# Mutating a nanobody against NrdH-redoxin

The target was NrdH-redoxin from Bacillaceae: MEPVLFFTQPGCPPCAYAKNYFDEHNIPYTLKDIQKDAKAKKILMTKYDSYSTPTFVIGDQVIIGFNQERIMELLNIRD

The starting nanobody, numbered sequentially along its chain: QVQLQESGGGLVQAGGSLRLSCAASGRTIKFYAIGWFRQAPGKEREFVATVYLSEDSTVYADFVKGRFTLSRDNAKNMVYLQMNSLKPEDTAVYYCGASYAWGGLRRESEYDYWGQGTQVTVSS

All structures and effects here were computed rather than measured, with each effect drawn from a comparison of predicted interfaces.

## CDR3 and the loops around it

The first design carried A101→F in the nanobody's CDR3, and its predicted affinity was far lower than that of the starting sequence, its parent. A101 had packed against I64, on a strand of the target. With phenylalanine there, the complex could no longer be modelled with confidence. Alanine adds only a methyl group to the backbone, so the likely problem was a rigid ring in a space that could not hold it.

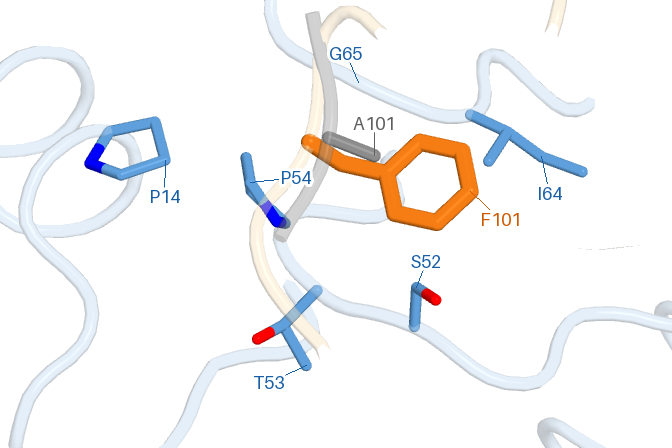
A101→F is shown near target P14, S52, T53, P54, I64 and G65, with the old side chain in gray, the new one in orange and the target's residues in blue. The close-ups each come from a single predicted structure, whose polar contacts are dashed; a bond that most other predictions lack is treated as absent in the text.

A101→L, again on the starting sequence, also gave a much lower predicted affinity. Alanine's contact with target I64 gave way to an uncertain binding mode. Leucine is more flexible than phenylalanine and would normally be a good partner for isoleucine, which suggests that size mattered more here than hydrophobic character.

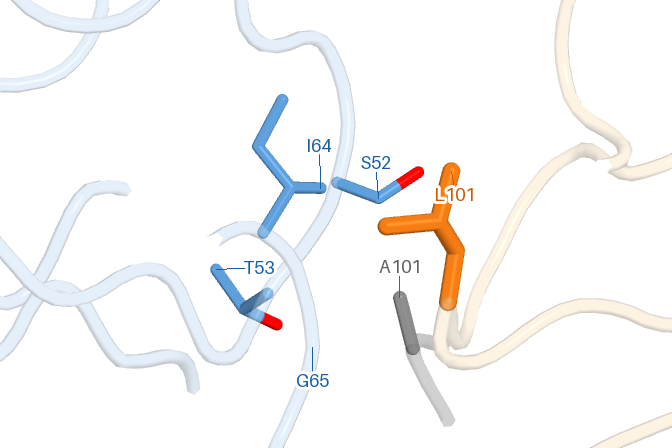
A101→L is shown beside target S52, T53, I64 and G65.

Combining R27→K and Y32→R in CDR1 with E110→G in CDR3 sent predicted affinity far below the parent's. R27 had formed a salt bridge with target E69, and Y32 had rested on target P13 and P14. E110 had hydrogen bonded to the backbone of target Y51 and S52 and to the S52 side chain, while packing against S52 and I64.

No reliable placement emerged for this variant. Lysine keeps the positive charge but shortens the reach, arginine replaces a ring with a charged chain, and glycine removes the carboxylate altogether. Any of these could have contributed.

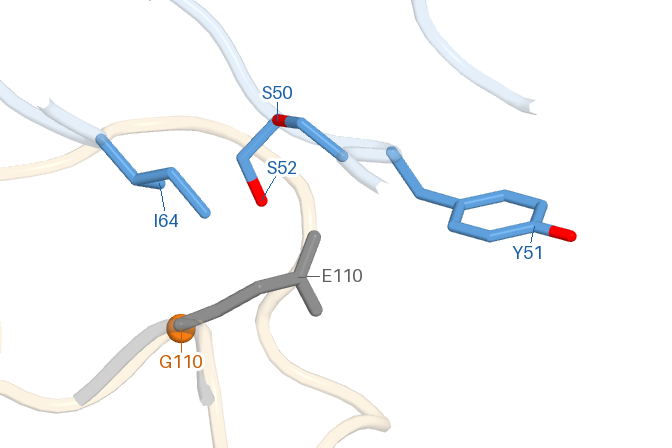
E110→G is shown near target S50, Y51, S52 and I64, with the variant laid onto the parent's pose.

With Y100→M in CDR3, predicted affinity rose. Tyrosine had lain against the target loop formed by G65, F66 and N67, and methionine touched the same residues, so the contacts alone do not explain the gain. A flexible, unbranched side chain may simply have followed that surface more closely than a rigid ring. This design became the parent.

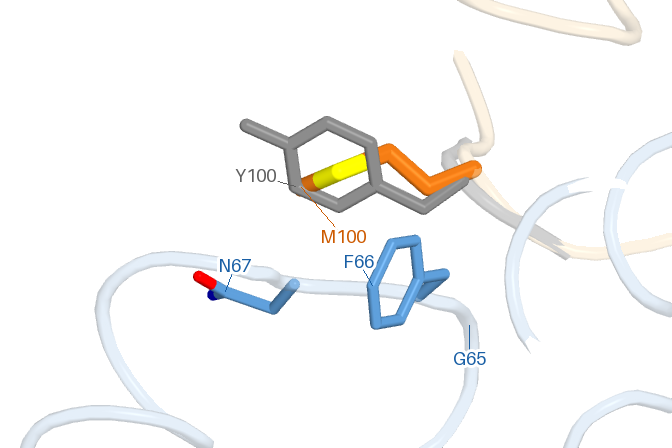
Y100→M is shown against target G65, F66 and N67.

## Binder residues facing the target's C12–P14 segment

Predicted affinity fell steeply with W102→H. This CDR3 tryptophan had spread across target Q9, G11, C12, P13 and P14, while its backbone hydrogen bonded to the backbone of target T53. The histidine variant yielded no dependable complex. Histidine is aromatic, but its ring is much smaller and more polar, and it probably covered too little of this surface.

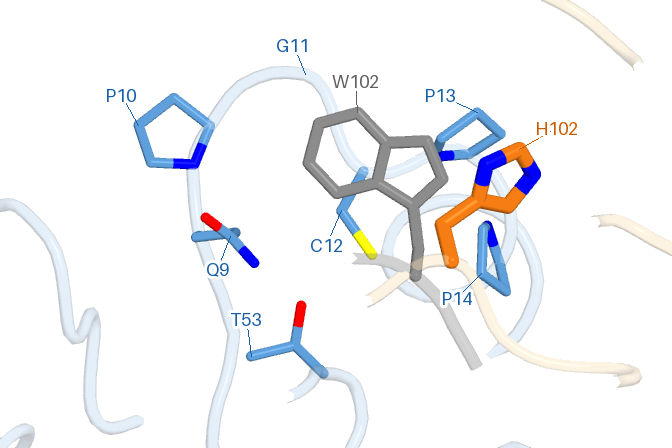
W102→H, laid onto the parent's pose, is shown near target Q9, G11, C12, P13, P14 and T53.

W102→L likewise came out far lower in predicted affinity. The tryptophan's broad contact from target Q9 to P14 was again replaced by an uncertain pose. Leucine could in principle make the same backbone bond to target T53, and it is hydrophobic, so I would infer that the site also needed a broad, flat side chain. Aromatic faces often stack well against prolines.

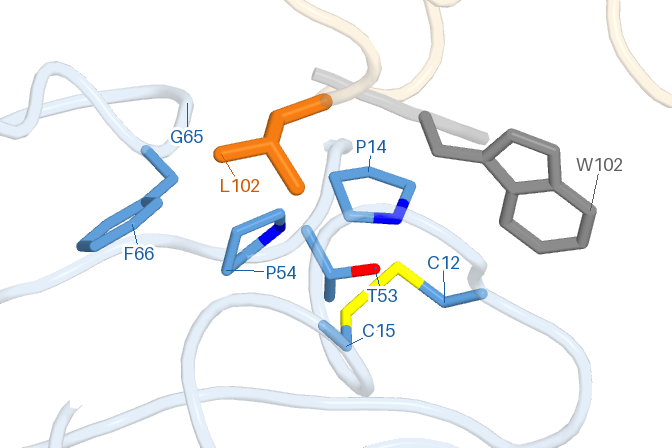
W102→L, laid onto the parent's pose, is shown near target C12, P14, T53, P54 and F66.

The next design combined A101→L, G103→P and S109→F, all in CDR3, and predicted affinity was much lower. In the parent, these residues only grazed the target: A101 near P14, S52, T53, I64 and G65, G103 near Q9, Y51 and S52, and S109 near D49 and I64. The variant could not be placed convincingly. A101→L had been enough to cause a similar drop in the starting sequence, so this says little about the other two mutations.

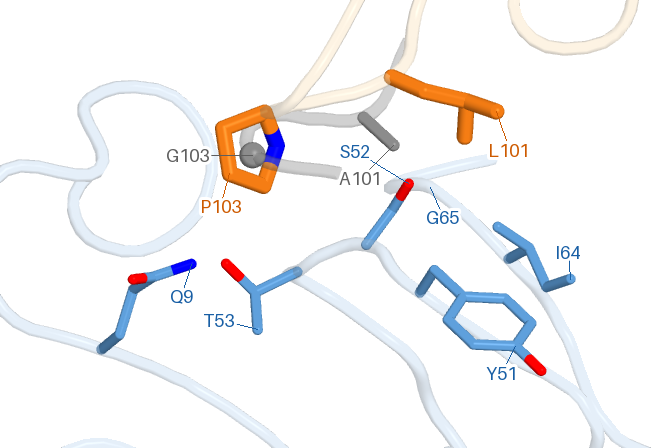
A101→L and G103→P are shown near target Q9, Y51, S52, T53, I64 and G65.

In CDR1, Y32→L lowered predicted affinity. Tyrosine had packed on target P13 and P14, at the start of a helix, whereas leucine made no lasting contact. The hydrogen bonds from binder E110 to the backbone of target Y51 and S52 also disappeared. In this parent, the ring may have helped to hold the whole nanobody at an angle that suited CDR3.

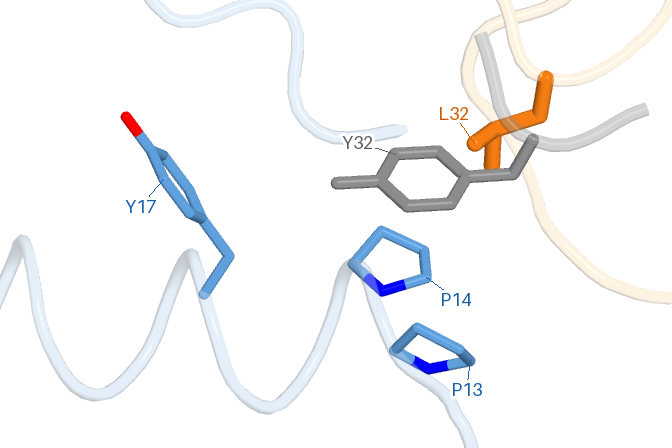
Y32→L is shown near target P13, P14 and Y17.

W102→Y also reduced predicted affinity, though less than histidine or leucine had. Tyrosine kept the backbone bond to target T53 and the packing on C12, P13 and P14, but lost tryptophan's contacts with Q9 and G11. That fits a site where a large aromatic ring preserved the binding mode and, in this parent, the extra width of tryptophan helped.

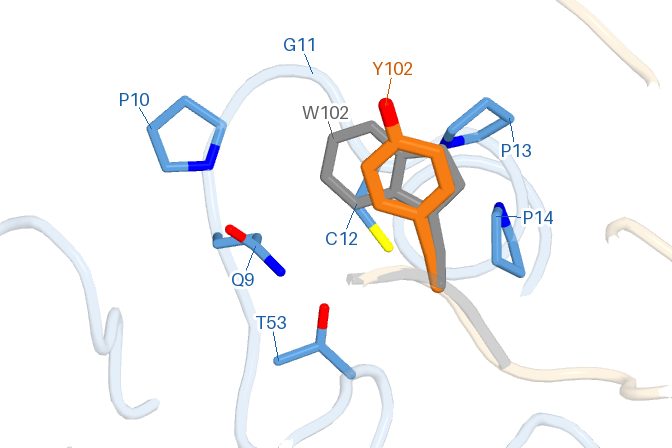
W102→Y is shown against target Q9, G11, C12, P13, P14 and T53.

A large loss of predicted affinity followed A101→Q. Alanine had sat in light contact with target P14, S52, T53, I64 and G65, and glutamine left no trustworthy pose. A flexible polar side chain thus did no better than the hydrophobic ones. Alanine's faint contacts probably reflected a small residue closely surrounded by the target, with little room to grow. The parent still carried only Y100→M.

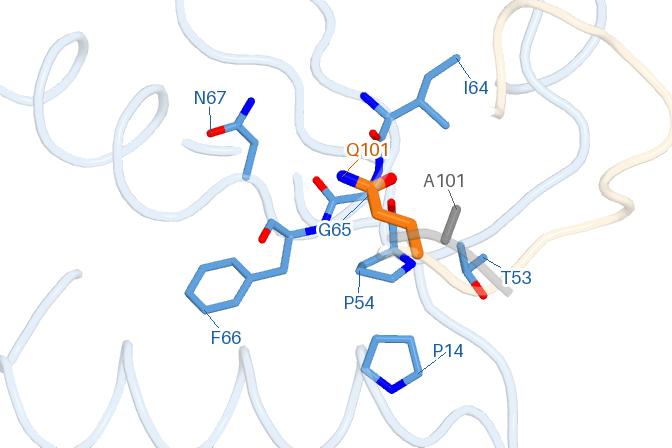
A101→Q, laid onto the parent's pose, is shown near target P14, T53, P54, I64, G65 and F66.

## CDR2, CDR1 and the middle of CDR3

L53→A in CDR2 made predicted affinity much higher. Leucine had made no consistent contact with the target, yet the smaller alanine packed on target P13. The surrounding interface shifted too. Binder F31 gained contacts with target P13 and Y17, and binder M100 reached target P14. Meanwhile, binder Y32 left both prolines and M100 lost target G65.

My reading is that leucine had been in the way, and trimming it let the nanobody settle differently against the helix. A residue with no steady contacts can still influence the pose. This design became the parent.

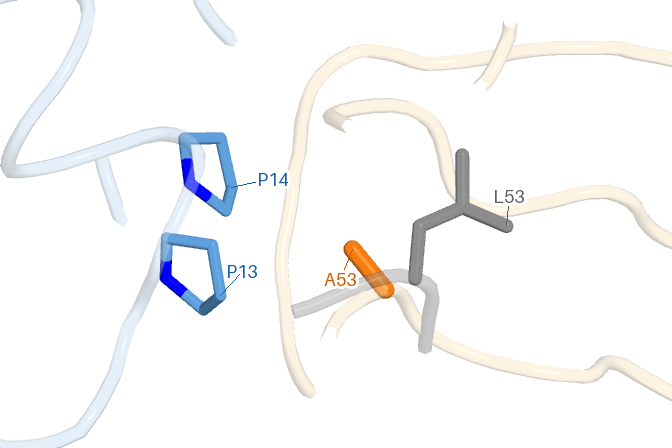
L53→A is shown near target P13 and P14, with the old binder laid onto the new pose.

Together, K30→D in CDR1 and S99→I and W102→Y in CDR3 raised predicted affinity further. Neither lysine nor aspartate at position 30 touched the target steadily. S99 had only brushed target I64 and G65, whereas isoleucine packed against both, a sensible match for an exposed hydrophobic side chain next to a glycine. Y102 kept tryptophan's contacts with target Q9, C12 and P14 and the backbone bond to T53, but lost P13.

The new packing at position 99 is a tempting explanation, but none of these mutations was tested alone on this parent. W102→Y had been unfavorable earlier, and here it may have suited the shifted pose or been outweighed by the others. All three were carried forward.

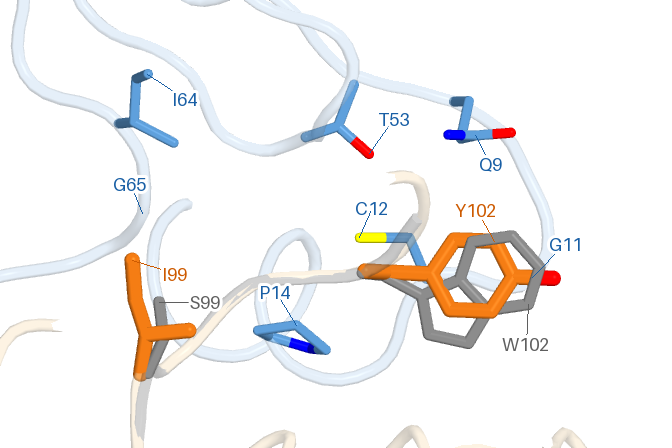
W102→Y and S99→I are shown near target Q9, C12, P14, T53, I64 and G65.

On that new parent, Y102→P cut predicted affinity sharply. Tyrosine had packed on target Q9, C12 and P14 and made the backbone bond to T53, while the proline variant had no well-defined binding mode. Proline lacks both an aromatic face and a backbone NH, and it restricts the loop's shape, so it could have disrupted packing and hydrogen bonding at once.

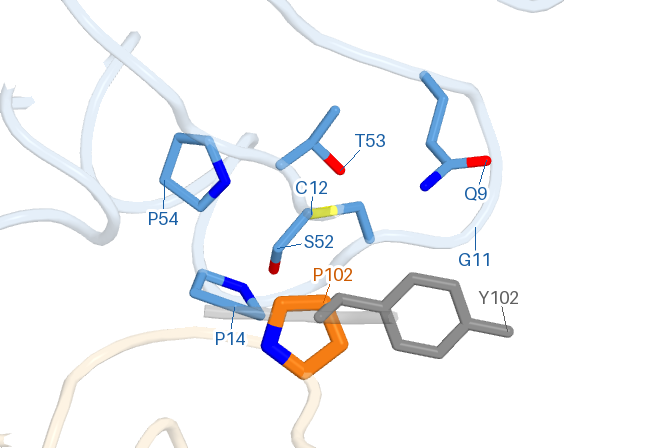
Y102→P is shown near target Q9, C12, P14, S52, T53 and P54.

## Contacts along the target's helix, strand and loops

A design with F31→Y in CDR1 plus G103→F and E110→D in CDR3 had lower predicted affinity than the parent. Y31 packed on target P13 and Y17 as phenylalanine had, F103 kept glycine's backbone hydrogen bond to target S52, and D110 skimmed target I64 just as glutamate did. These unchanged contacts offer no explanation. Replacing a loop glycine with a bulky residue can strain the backbone, but this design could not isolate that effect.

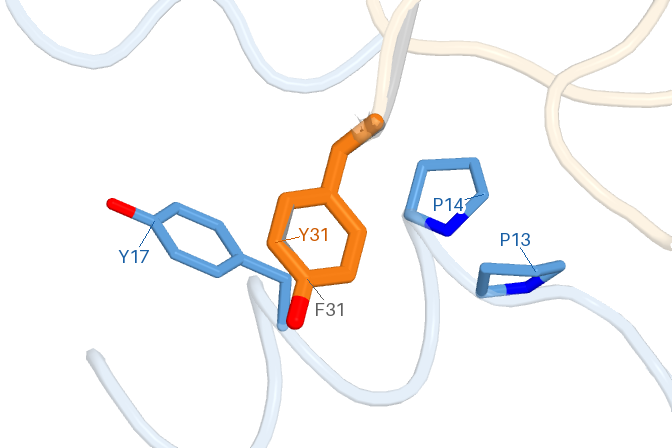
F31→Y is shown beside target P13, P14 and Y17.

Predicted affinity also went down with I99→W. Isoleucine had packed on target I64 and G65. Tryptophan instead packed on G65 and N67 and hydrogen bonded to the backbone of I64, and binder G104 gained a backbone bond with target Y51. The new hydrogen bonds evidently did not compensate, perhaps because the large ring gave up the snug hydrophobic contact with I64. The parent kept isoleucine.

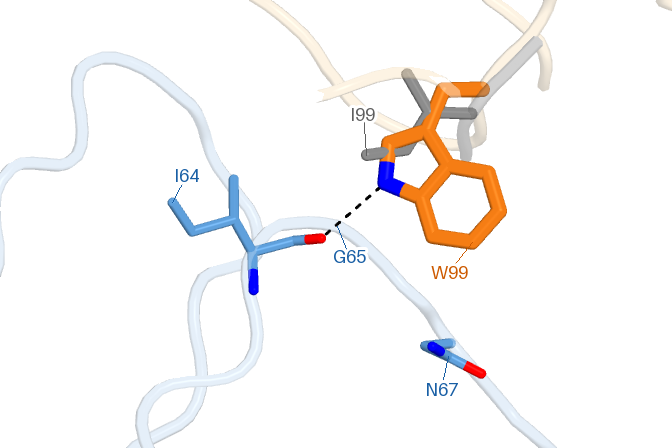
I99→W is shown near target I64, G65 and N67.

S54→N in CDR2 left predicted affinity about the same. Serine had hydrogen bonded to the backbone of target G11, while asparagine packed on target P13 instead. One modest contact seems to have been traded for another, and serine was retained.

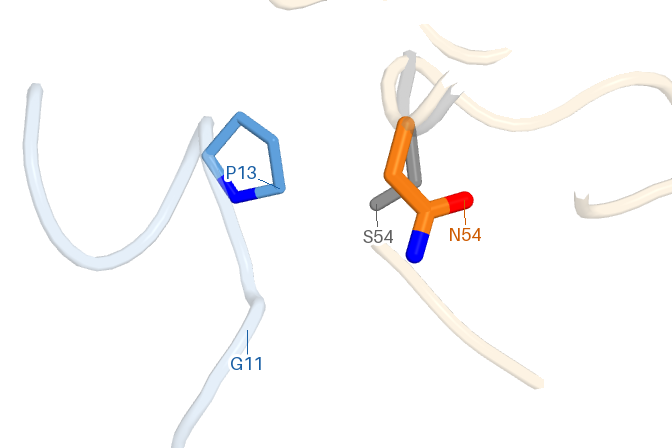
S54→N is shown beside target G11 and P13.

Tested alone, F31→Y made no clear difference to predicted affinity. Both rings packed on target P13 and Y17, so the added hydroxyl appeared neither useful nor obstructive. This also suggests that the earlier triple mutant's loss came from G103→F, E110→D or the combination. Phenylalanine stayed.

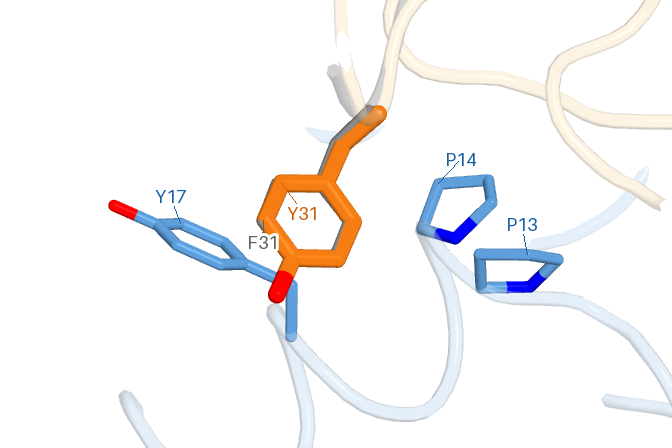
F31→Y is shown against target P13, P14 and Y17.

With A101→P, predicted affinity was far below the parent's. Alanine had lightly touched target P14, S52, T53, P54 and G65, and with proline the nanobody's position became uncertain. Proline is compact, but its ring adds bulk at the backbone and constrains it, right between M100 and the T53-bonded Y102. Taken with phenylalanine, leucine and glutamine, this points to a tight position with little tolerance for a change of shape.

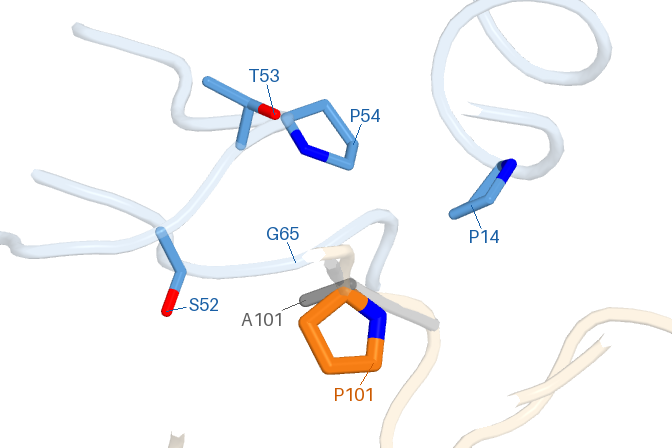
A101→P is shown near target P14, S52, T53, P54 and G65.

## The interface as a whole

The best design carried K30→D, L53→A, S99→I, Y100→M and W102→Y. Its complex was modelled confidently, and its predicted affinity was far higher than the starting nanobody's.

Its sequence was: QVQLQESGGGLVQAGGSLRLSCAASGRTIDFYAIGWFRQAPGKEREFVATVYASEDSTVYADFVKGRFTLSRDNAKNMVYLQMNSLKPEDTAVYYCGAIMAYGGLRRESEYDYWGQGTQVTVSS

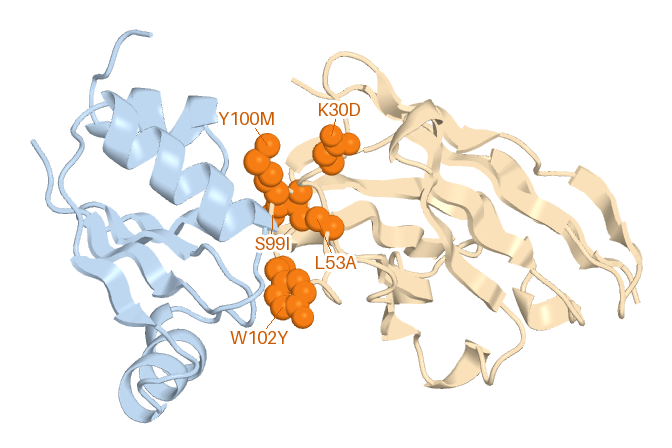
The whole final complex is shown with the target in pale blue, the binder in pale orange and the side chains that differ from the start as orange spheres.

For this target, the predictions favor an interface carried by binder positions 99 to 103. Position 99 suited a medium hydrophobic residue such as isoleucine against target I64 and G65. Position 100 favored flexible methionine, which ended up on target P14, Y17 and F66, with a backbone bond to F66. Position 101 accepted only alanine among the residues tried. Position 102 needed a large aromatic, tryptophan or tyrosine, over target C12 and P14, with its backbone bonded to T53. G103 added a backbone bond to target S52.

Around that core, the predictions favor a small residue at binder position 53 against target P13, and phenylalanine or tyrosine at 31 against target P13 and Y17. Serine and asparagine served about equally at 54. Binder R27 hydrogen bonded to target Y17, R107 formed a salt bridge with target D49 and packed on Y51, and D112 hydrogen bonded to target N67, though none of these was tested individually.

The predictions argue against extra bulk at 101, histidine or leucine at 102, proline at either, tryptophan at 99 and a return to leucine at 53.